# Mutating a minibinder against a DUF4846 domain-containing protein

The target was a DUF4846 domain-containing protein from Alphaproteobacteria, and the sequence used may represent one domain of it. Its binding site consisted largely of loops, mixing nonpolar side chains with polar groups and exposed backbone.

Target sequence: MISRRFLLAGTIATLPMAAWSHTTAAQSAEWPAPEWLAGPALDTLVDRFPAPAGFQRLSTTSNTFGEWLRQLPLRPAGEPVRLYDGRLKPDQSGVAAVIDIDVGRTNLQQCADAIIRLRAEYLRATKRLSEIAFHFTSGDLYAYADWLAGRRPLVQGNMVSWTSVGPKTDTRRGFRSWLDIIFTYAGSVSLQRELVQLRDPSAFEPGDVLIQPGMPGHAVLIVDVVVNPGTGERRALLLQSFMPAQNIHVLNNPGGGAWYRITGEKEIVTPEWTFAPADLRRFPER

Starting binder, 64 residues: MTRAEKALKRILKIFEYFYKKGNLLSAHLSSKAYFDVEFMPEKVIEYEKKMKELAKKYNIIDFE

In silico complex, binder last:
């Protein structure tokens, strides 16, 4: 057979026939298009970051947070990170790629909030709305189900009380409004409490978090993992937002490339924060 | 001291007050205001009045 793109792949377009329950995209994509994008993603994290020589992608269970993260949409290569107000991030050298997701127009979606945002979007994309909940730094829980019941927080000092005055509809705008409330009152302190420390730091997976709680603290998300099948060594891609609120981005490794060693290191040095293997934590639900 | 440096010292005193009282939510909000001004000193205009009002409300002695 001559290797014509139409005969071998049938192009991605040859499978848009209604013979299936979905288009050609279903065979090449396991997830619906991101709800926050106006159009389809043209490039994804897994496509732009191939496994380094001697490594292969860590096998993960389908439909998990970690698998969803591999399909995160990217902005075109070379696009800079911008702050929430449109200014350029002063130092772009730590940026390997920009995630194609909105920041909002206020200084909210920072460090821990990027992880909260992506976790909440994953749970929404998988129809797990009842599981979408985070604690405020006060310890009060605010679930998206509370938003849908019309409940809104009234915050006075460390005291949170609840009103029932809000709209009770599930919309993209409503979900973003609920997220902004979480971003206002949650932080690295409360996010760390949502997570379970890894007993074996060498067993990190996509969706795991390096986190140091504080005021300020910081957190970065492991968005992909590769493994050397001969040695068992794993390496990670890391993702962050920062202060001020800015585009979510994949980190360059100050030591070269984008892939990070974690096991055997005393410190994991990222462009704007240094972690240790003991800082690894995981969401208790996959 | 610059206007922003004076504001940072005030915000730090407000943060320390709430943190020592165990009011972690107000401490958290104060720390966000601190770093907002530190990264973007022009933001002092947005915080200065509110921080003075907050110090007065809780009888926090601050740097003027």
């Amino acid at each position: 057979m001559i290797s014509r793109r139409f005969l071998l792949a049938g192009t991605i377009a040859t499978l848009p026939m209604a013979a299936w329950s979905h288009t050609t995209a279903a065979q090449s994509a396991e997830w619906p298009a991101p709800e926050w994008l106006a159009g389809p993603a043209l490039d994804t994290l897994v496509d732009r970051f191939p496994a380094p020589a001697g490594f292969q992608r860590l096998s993960t269970t389908s439909n998990t947070f970690g698998e969803w993260l591999r399909q995160l949409p990217l902005r075109p290569a070379g696009e800079p990170v911008r702050l929430y107000d449109g200014r350029l991030k002063p130092d772009q050298s730590g940026v390997a790629a920009v995630i194609d997701i909105d920041v909002g127009r206020t200084n909210l979606q920072q460090c821990a909030d990027a992880i909260i945002r992506l976790r909440a979007e994953y749970l929404r994309a998988t129809k797990r709305l009842s599981e979408i909940a985070f604690h405020f730094t006060s310890g009060d829980l605010y679930a998206y189900a509370d938003w849908l019941a019309g409940r809104r927080p009234l915050v006075q000092g460390n005291m949170v009380s609840w009103t029932s005055v809000g709209p009770k509809t599930d919309t993209r705008r409503g979900f973003r409004s609920w997220l902004d409330i979480i971003f206002t009152y949650a932080g690295s302190v409360s996010l760390q409490r949502e997570l379970v420390q890894l007993r074996d730091p060498s067993a990190f997976e996509p969706g795991d978090v390096l986190i140091q709680p504080g005021m300020p603290g910081h957190a970065v998300l492991i968005v992909d993992v590769v493994v050397n099948p001969g040695t068992g060594e794993r390496r990670a891609l890391l993702l962050q937002s920062f202060m001020p609120a800015q585009n979510i981005h994949v980190l360059n490794n100050p030591g070269g490339g984008a892939w990070y060693r974690i096991t055997g290191e005393k410190e994991i040095v990222t462009p704007e924060w240094t972690f240790a293997p003991a800082d690894l934590r995981r969401f208790p639900e996959r | 001291m610059t206007r922003a440096e004076k504001a940072l010292k005030r915000i730090l005193k407000i943060f320390e007050y709430f943190y020592k009282k165990g009011n972690l939510l107000s401490a958290h909000l104060s720390s966000k205001a601190y770093f907002d001004v530190e990264f973007m000193p022009e933001k002092v205009i947005e915080y200065e009045k509110k921080m003075k009002e907050l110090a007065k409300k809780y009888n926090i002695i601050d740097f003027e």

All structures and outcomes were computed, and none was confirmed by experiment.

The binder's second helix made most of the initial contacts, running from target Asn158 and Tyr185, past Met215, to Met243 and Pro244. The following binder loop met target Tyr84 and Arg87. Each round mutated the baseline, meaning the best binder so far, and was judged against it.

## Round 1: Phe15Met + Asn23Asp

Phe15Met + Asn23Asp roughly matched the baseline in silico and was not kept. In the first helix, Phe15 had rested against target Met215, which methionine only grazed. In the adjoining loop, Asp23 preserved asparagine's packing and hydrogen bond to the backbone of target Asn158, plausibly because the side chains have similar shapes.

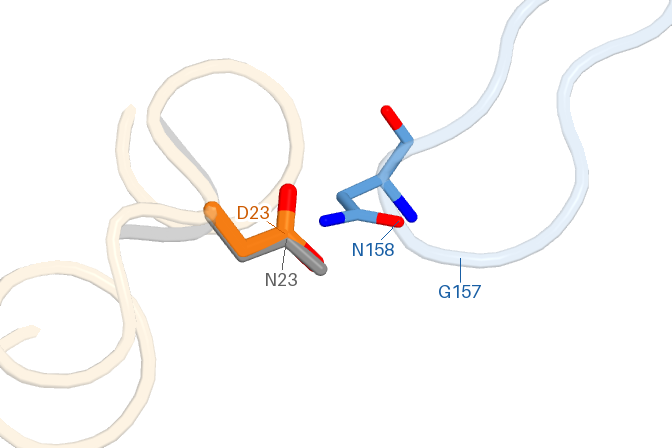
Asn23Asp is shown near target Gly157 and Asn158, with the old side chain gray, the new one orange and target residues blue. The close-ups each come from a single predicted structure, whose polar contacts are dashed; only those that persist from model to model count as bonds in the text.

## Round 2: Lys32Gln

Lys32Gln made little difference in silico, so lysine stayed. This second-helix position traded hydrogen bonds to the backbone of target Phe183 and Thr184 for bonding to target Gln110. Binder Ser26 and His28 gained hydrogen bonds to the target backbone at Gly157 and Thr184, respectively, which may have offset the loss.

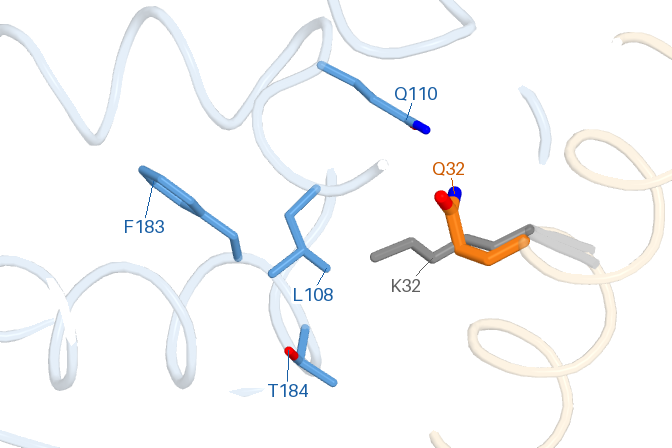
Lys32Gln is shown with target Leu108, Gln110, Phe183 and Thr184.

## Round 3: Phe15Ile + Asn23Phe

Phe15Ile + Asn23Phe underperformed by a wide margin in silico and was discarded. Ile15 hardly reached target Met215, while Phe23, lacking a polar side chain, lay against target Asn158 without the former hydrogen bond. Binder Phe39 also lost contact with target Met243, as did binder Met40 with target Tyr84 and Arg87. New contacts from binder Tyr19, Ser26 and His28 apparently did not compensate, and neither mutation could be blamed individually.

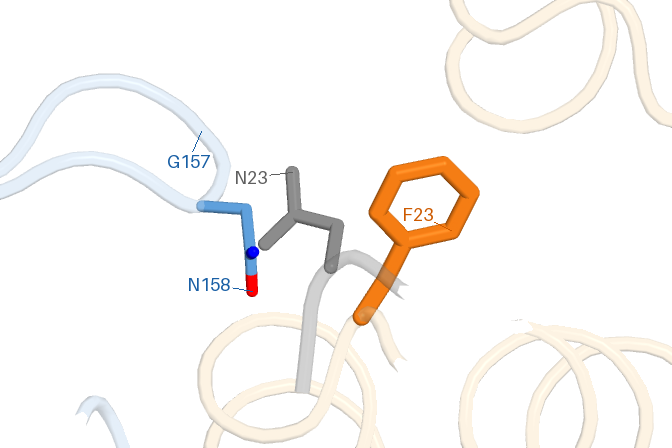
Asn23Phe is shown beside target Gly157 and Asn158.

## Round 4: Phe35Trp

With Phe35Trp, the design performed on a par with the baseline in silico, and phenylalanine remained. Either ring, projecting from the second helix, lay against target Pro216 and Met243. This nonpolar patch seemed to accept a larger aromatic group without rewarding it.

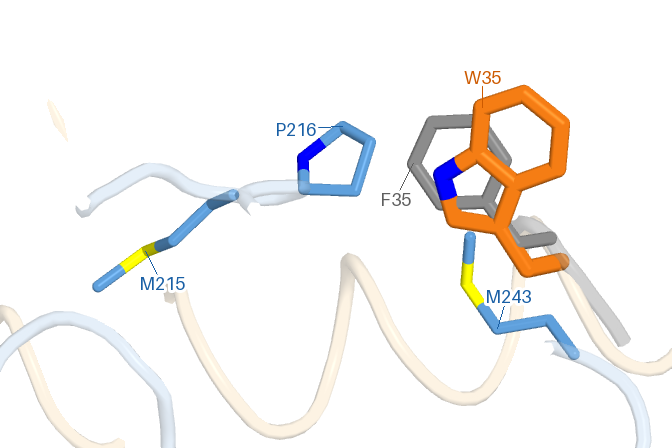
Phe35Trp is shown with target Met215, Pro216 and Met243.

## Round 5: Leu25Arg

Leu25Arg severely underperformed in silico and was rejected. Early in the second helix, leucine had nestled among target Ser138, Val155, Asn158 and Tyr185, with its backbone hydrogen-bonded to Asn158. The variant could not be placed reliably on the target, so its contacts were unknown. A long, charged side chain probably suited this partly hydrophobic pocket poorly.

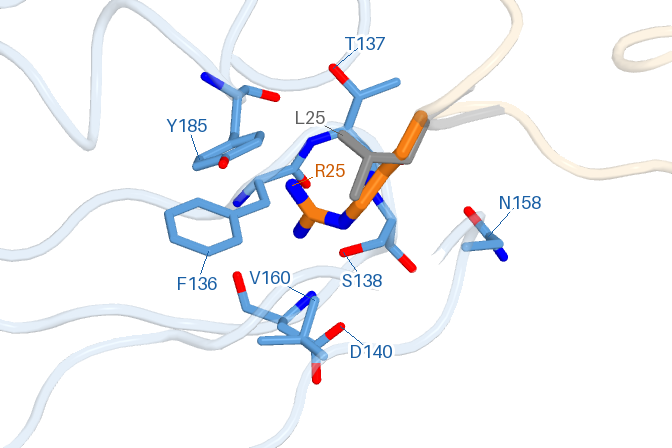
Leu25Arg is overlaid on the earlier design's pose, among target residues including Ser138, Asn158, Val160 and Tyr185.

## Round 6: Met40Gln

Met40Gln outperformed the baseline in silico and was carried forward. In the loop after the second helix, methionine had leaned on target Tyr84, Arg87 and Pro244. Glutamine touched only Tyr84 but also hydrogen-bonded to it, suggesting that an amide suited these partly polar surroundings better.

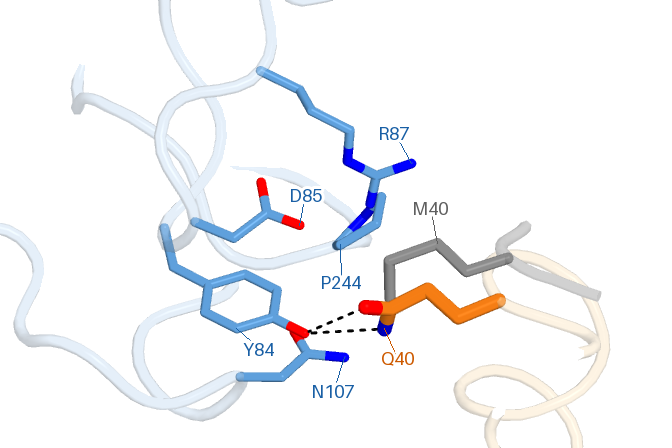
Met40Gln is shown with target Tyr84, Asp85, Arg87, Asn107 and Pro244.

## Round 7: Glu38Tyr

Adding Glu38Tyr gave a design that outperformed the Met40Gln baseline in silico and replaced it. Neither side chain at this second-helix position engaged the target consistently. The mutation exchanged a negative charge for an aromatic ring, but direct contacts did not explain the gain.

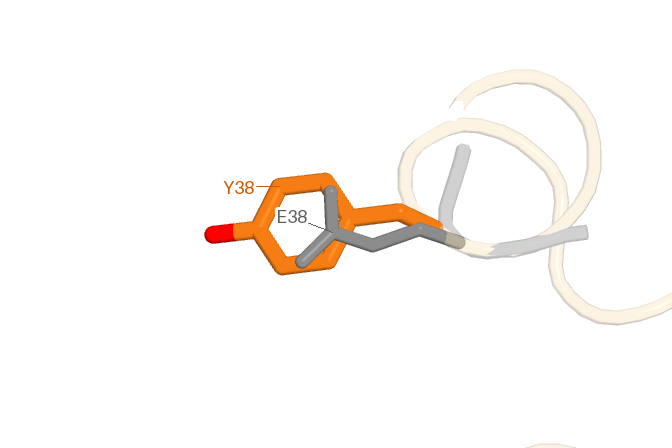
Glu38Tyr is shown with no target residue close enough to draw.

## Round 8: Asn59Asp

Asn59Asp left performance in silico essentially unchanged and was not adopted. This loop position near the binder's C-terminus had no lasting target contact before or after, consistent with its tolerance of a new charge.

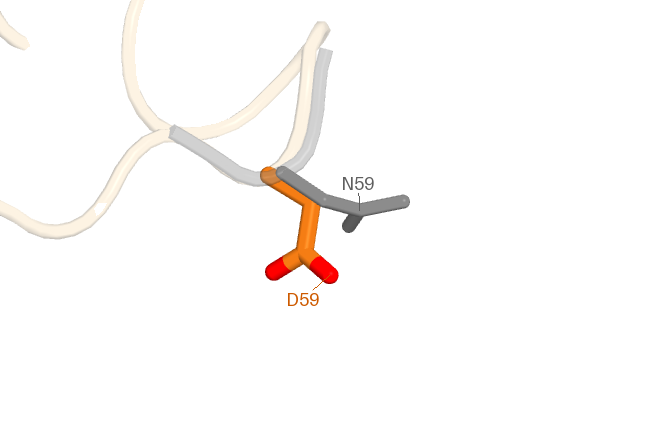
Asn59Asp is shown without target residues, none being nearby.

## Round 9: Asp36Glu

The Asp36Glu variant underperformed in silico, so aspartate was retained in the second helix. Glutamate kept the hydrogen bond to target Asn107 and added packing against it, leaving the decline unexplained by contacts. One possibility was that the longer, more flexible side chain cost more to hold in place.

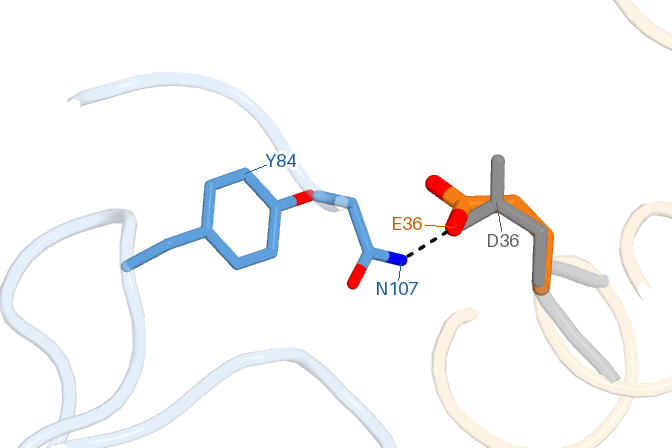
Asp36Glu is shown beside target Tyr84 and Asn107.

## Round 10: Phe39Val

Phe39Val greatly underperformed in silico and was dropped. At the end of the second helix, phenylalanine had spanned target Met243 and Pro244, whereas valine reached only Pro244. Binder Gln40, which in this baseline also hydrogen-bonded to target Arg87 and touched Pro244, lost those interactions and bonded to target Asp85. The ring probably both covered the nonpolar patch and helped position its neighbour.

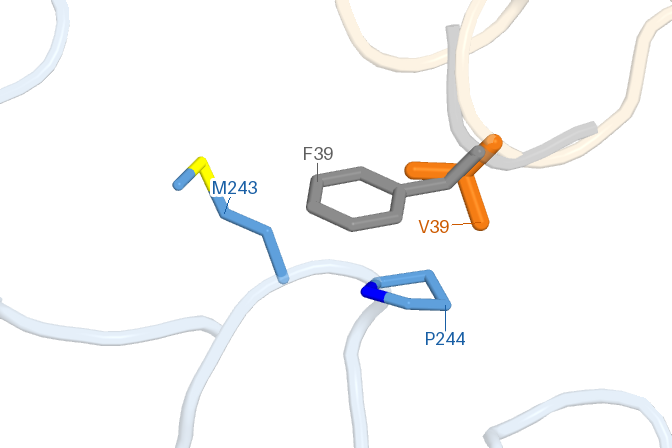
Phe39Val is shown against target Met243 and Pro244.

## Round 11: Gln40Arg

Gln40Arg came out about level with the baseline in silico, and glutamine stayed. Glutamine had hydrogen-bonded to target Tyr84 and Arg87 and touched Pro244. Arginine instead formed a salt bridge with target Asp85 while lying against the like-charged Arg87, and the binder shifted on the target. Attraction and repulsion may have roughly balanced.

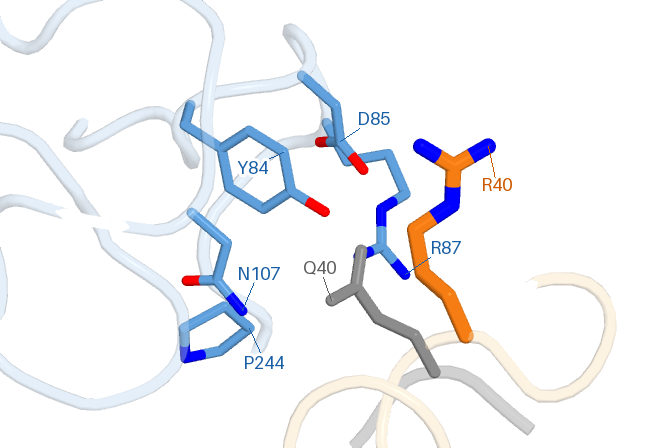
Gln40Arg is shown with target Tyr84, Asp85, Arg87, Asn107 and Pro244.

## Round 12: Phe18Tyr + Tyr47Leu

Together, Phe18Tyr + Tyr47Leu outperformed in silico, and both entered the baseline. These positions, in the first and third helices, made no persistent target contact in either form. Elsewhere, binder His28 gained a hydrogen bond to the backbone of target Thr184, binder Phe39 reached target Phe242, and binder Lys43 formed a salt bridge with target Asp85. The helices may have settled differently, although the mutations' separate contributions were unknown.

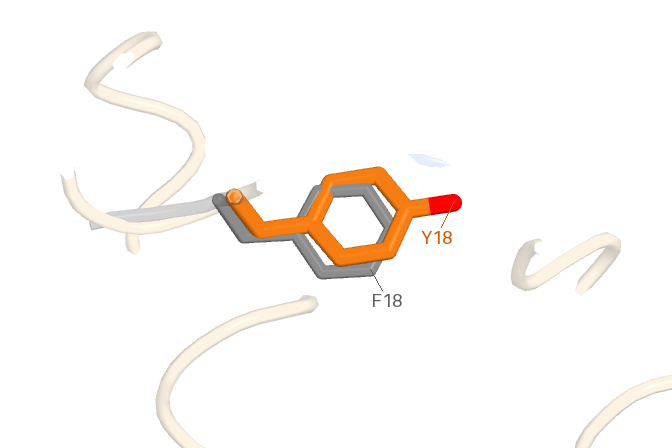
Phe18Tyr is shown with no target residue within drawing range.

## Round 13: Gln40Asp

With Gln40Asp, the design underperformed heavily in silico and was set aside. Aspartate formed a salt bridge with target Arg87 but gave up glutamine's hydrogen bond to Tyr84 and packing against Tyr84 and Pro244. Binder Phe39 also lost target Phe242. Charge pairing by the shorter side chain apparently could not replace these contacts, and repulsion from target Asp85 may have contributed.

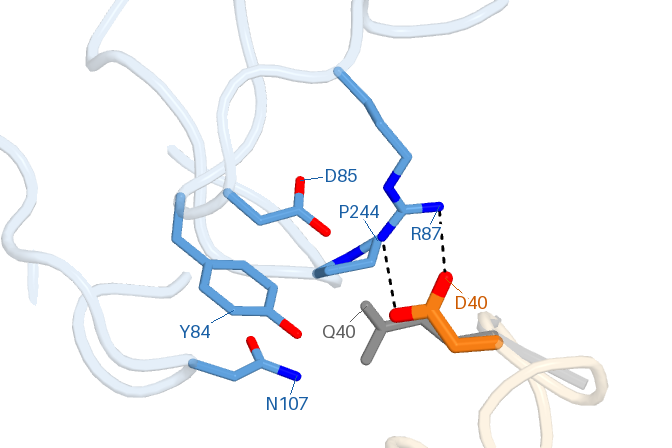
Gln40Asp is shown with target Tyr84, Asp85, Arg87, Asn107 and Pro244.

## Round 14: Phe15Leu

Phe15Leu performed comparably to the baseline in silico and was not retained. Leucine maintained the contact with target Met215, although binder His28 lost its own contact with that residue. An aromatic ring therefore seemed dispensable at position 15.

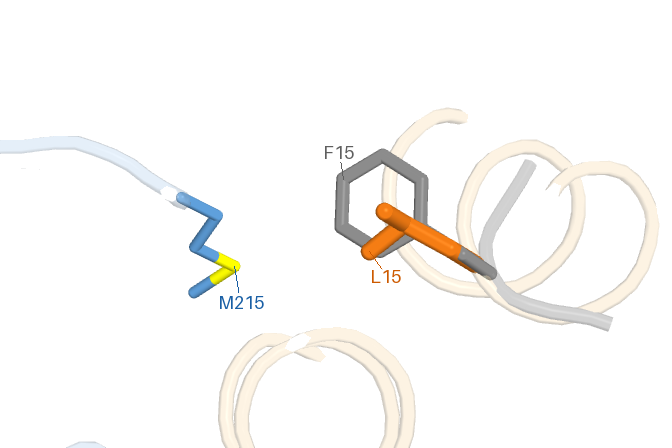
Phe15Leu is shown beside target Met215.

## Final design: Phe18Tyr + Glu38Tyr + Met40Gln + Tyr47Leu

The best design emerged in round 12. It far outperformed the starting binder in silico, and its interface was predicted with confidence.

Final sequence: MTRAEKALKRILKIFEYYYKKGNLLSAHLSSKAYFDVYFQPEKVIELEKKMKELAKKYNIIDFE

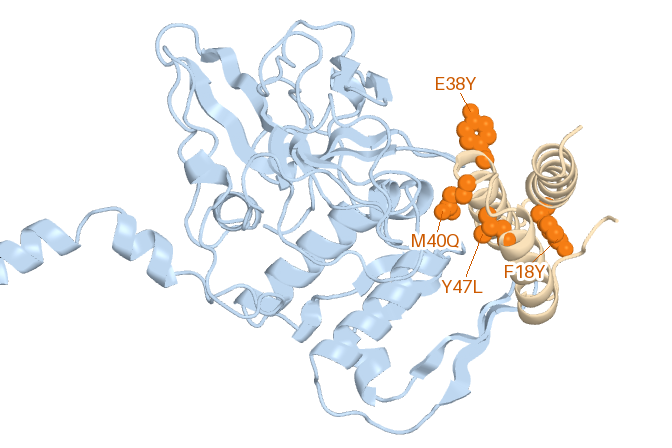
The final complex is shown with the target pale blue, the binder pale orange and the side chains that differ from the start as orange spheres.

## What the predictions favored

The predictions favored hydrophobic anchors at both ends of the binder's second helix: Leu25 against target Val155 and Tyr185, and Phe39 across target Phe242, Met243 and Pro244. Between them, binder His28, never mutated, contacted target Tyr185 and Met215 and hydrogen-bonded to the target backbone. Binder position 32 accepted lysine or glutamine, position 35 phenylalanine or tryptophan, and first-helix position 15 phenylalanine or leucine.

At the polar end of the site, the models preferred a short aspartate at binder position 36, facing target Asn107, and a neutral glutamine at position 40, facing target Tyr84 and Arg87, with arginine a comparable alternative. Binder Tyr38 and the Tyr18 and Leu47 pair helped without steady target contact, so positions outside the interface also merited attention.

The changes to avoid for predicted binding were arginine at binder position 25, the small valine at 39, aspartate at 40, the Phe15Ile + Asn23Phe combination and, less severely, glutamate at 36.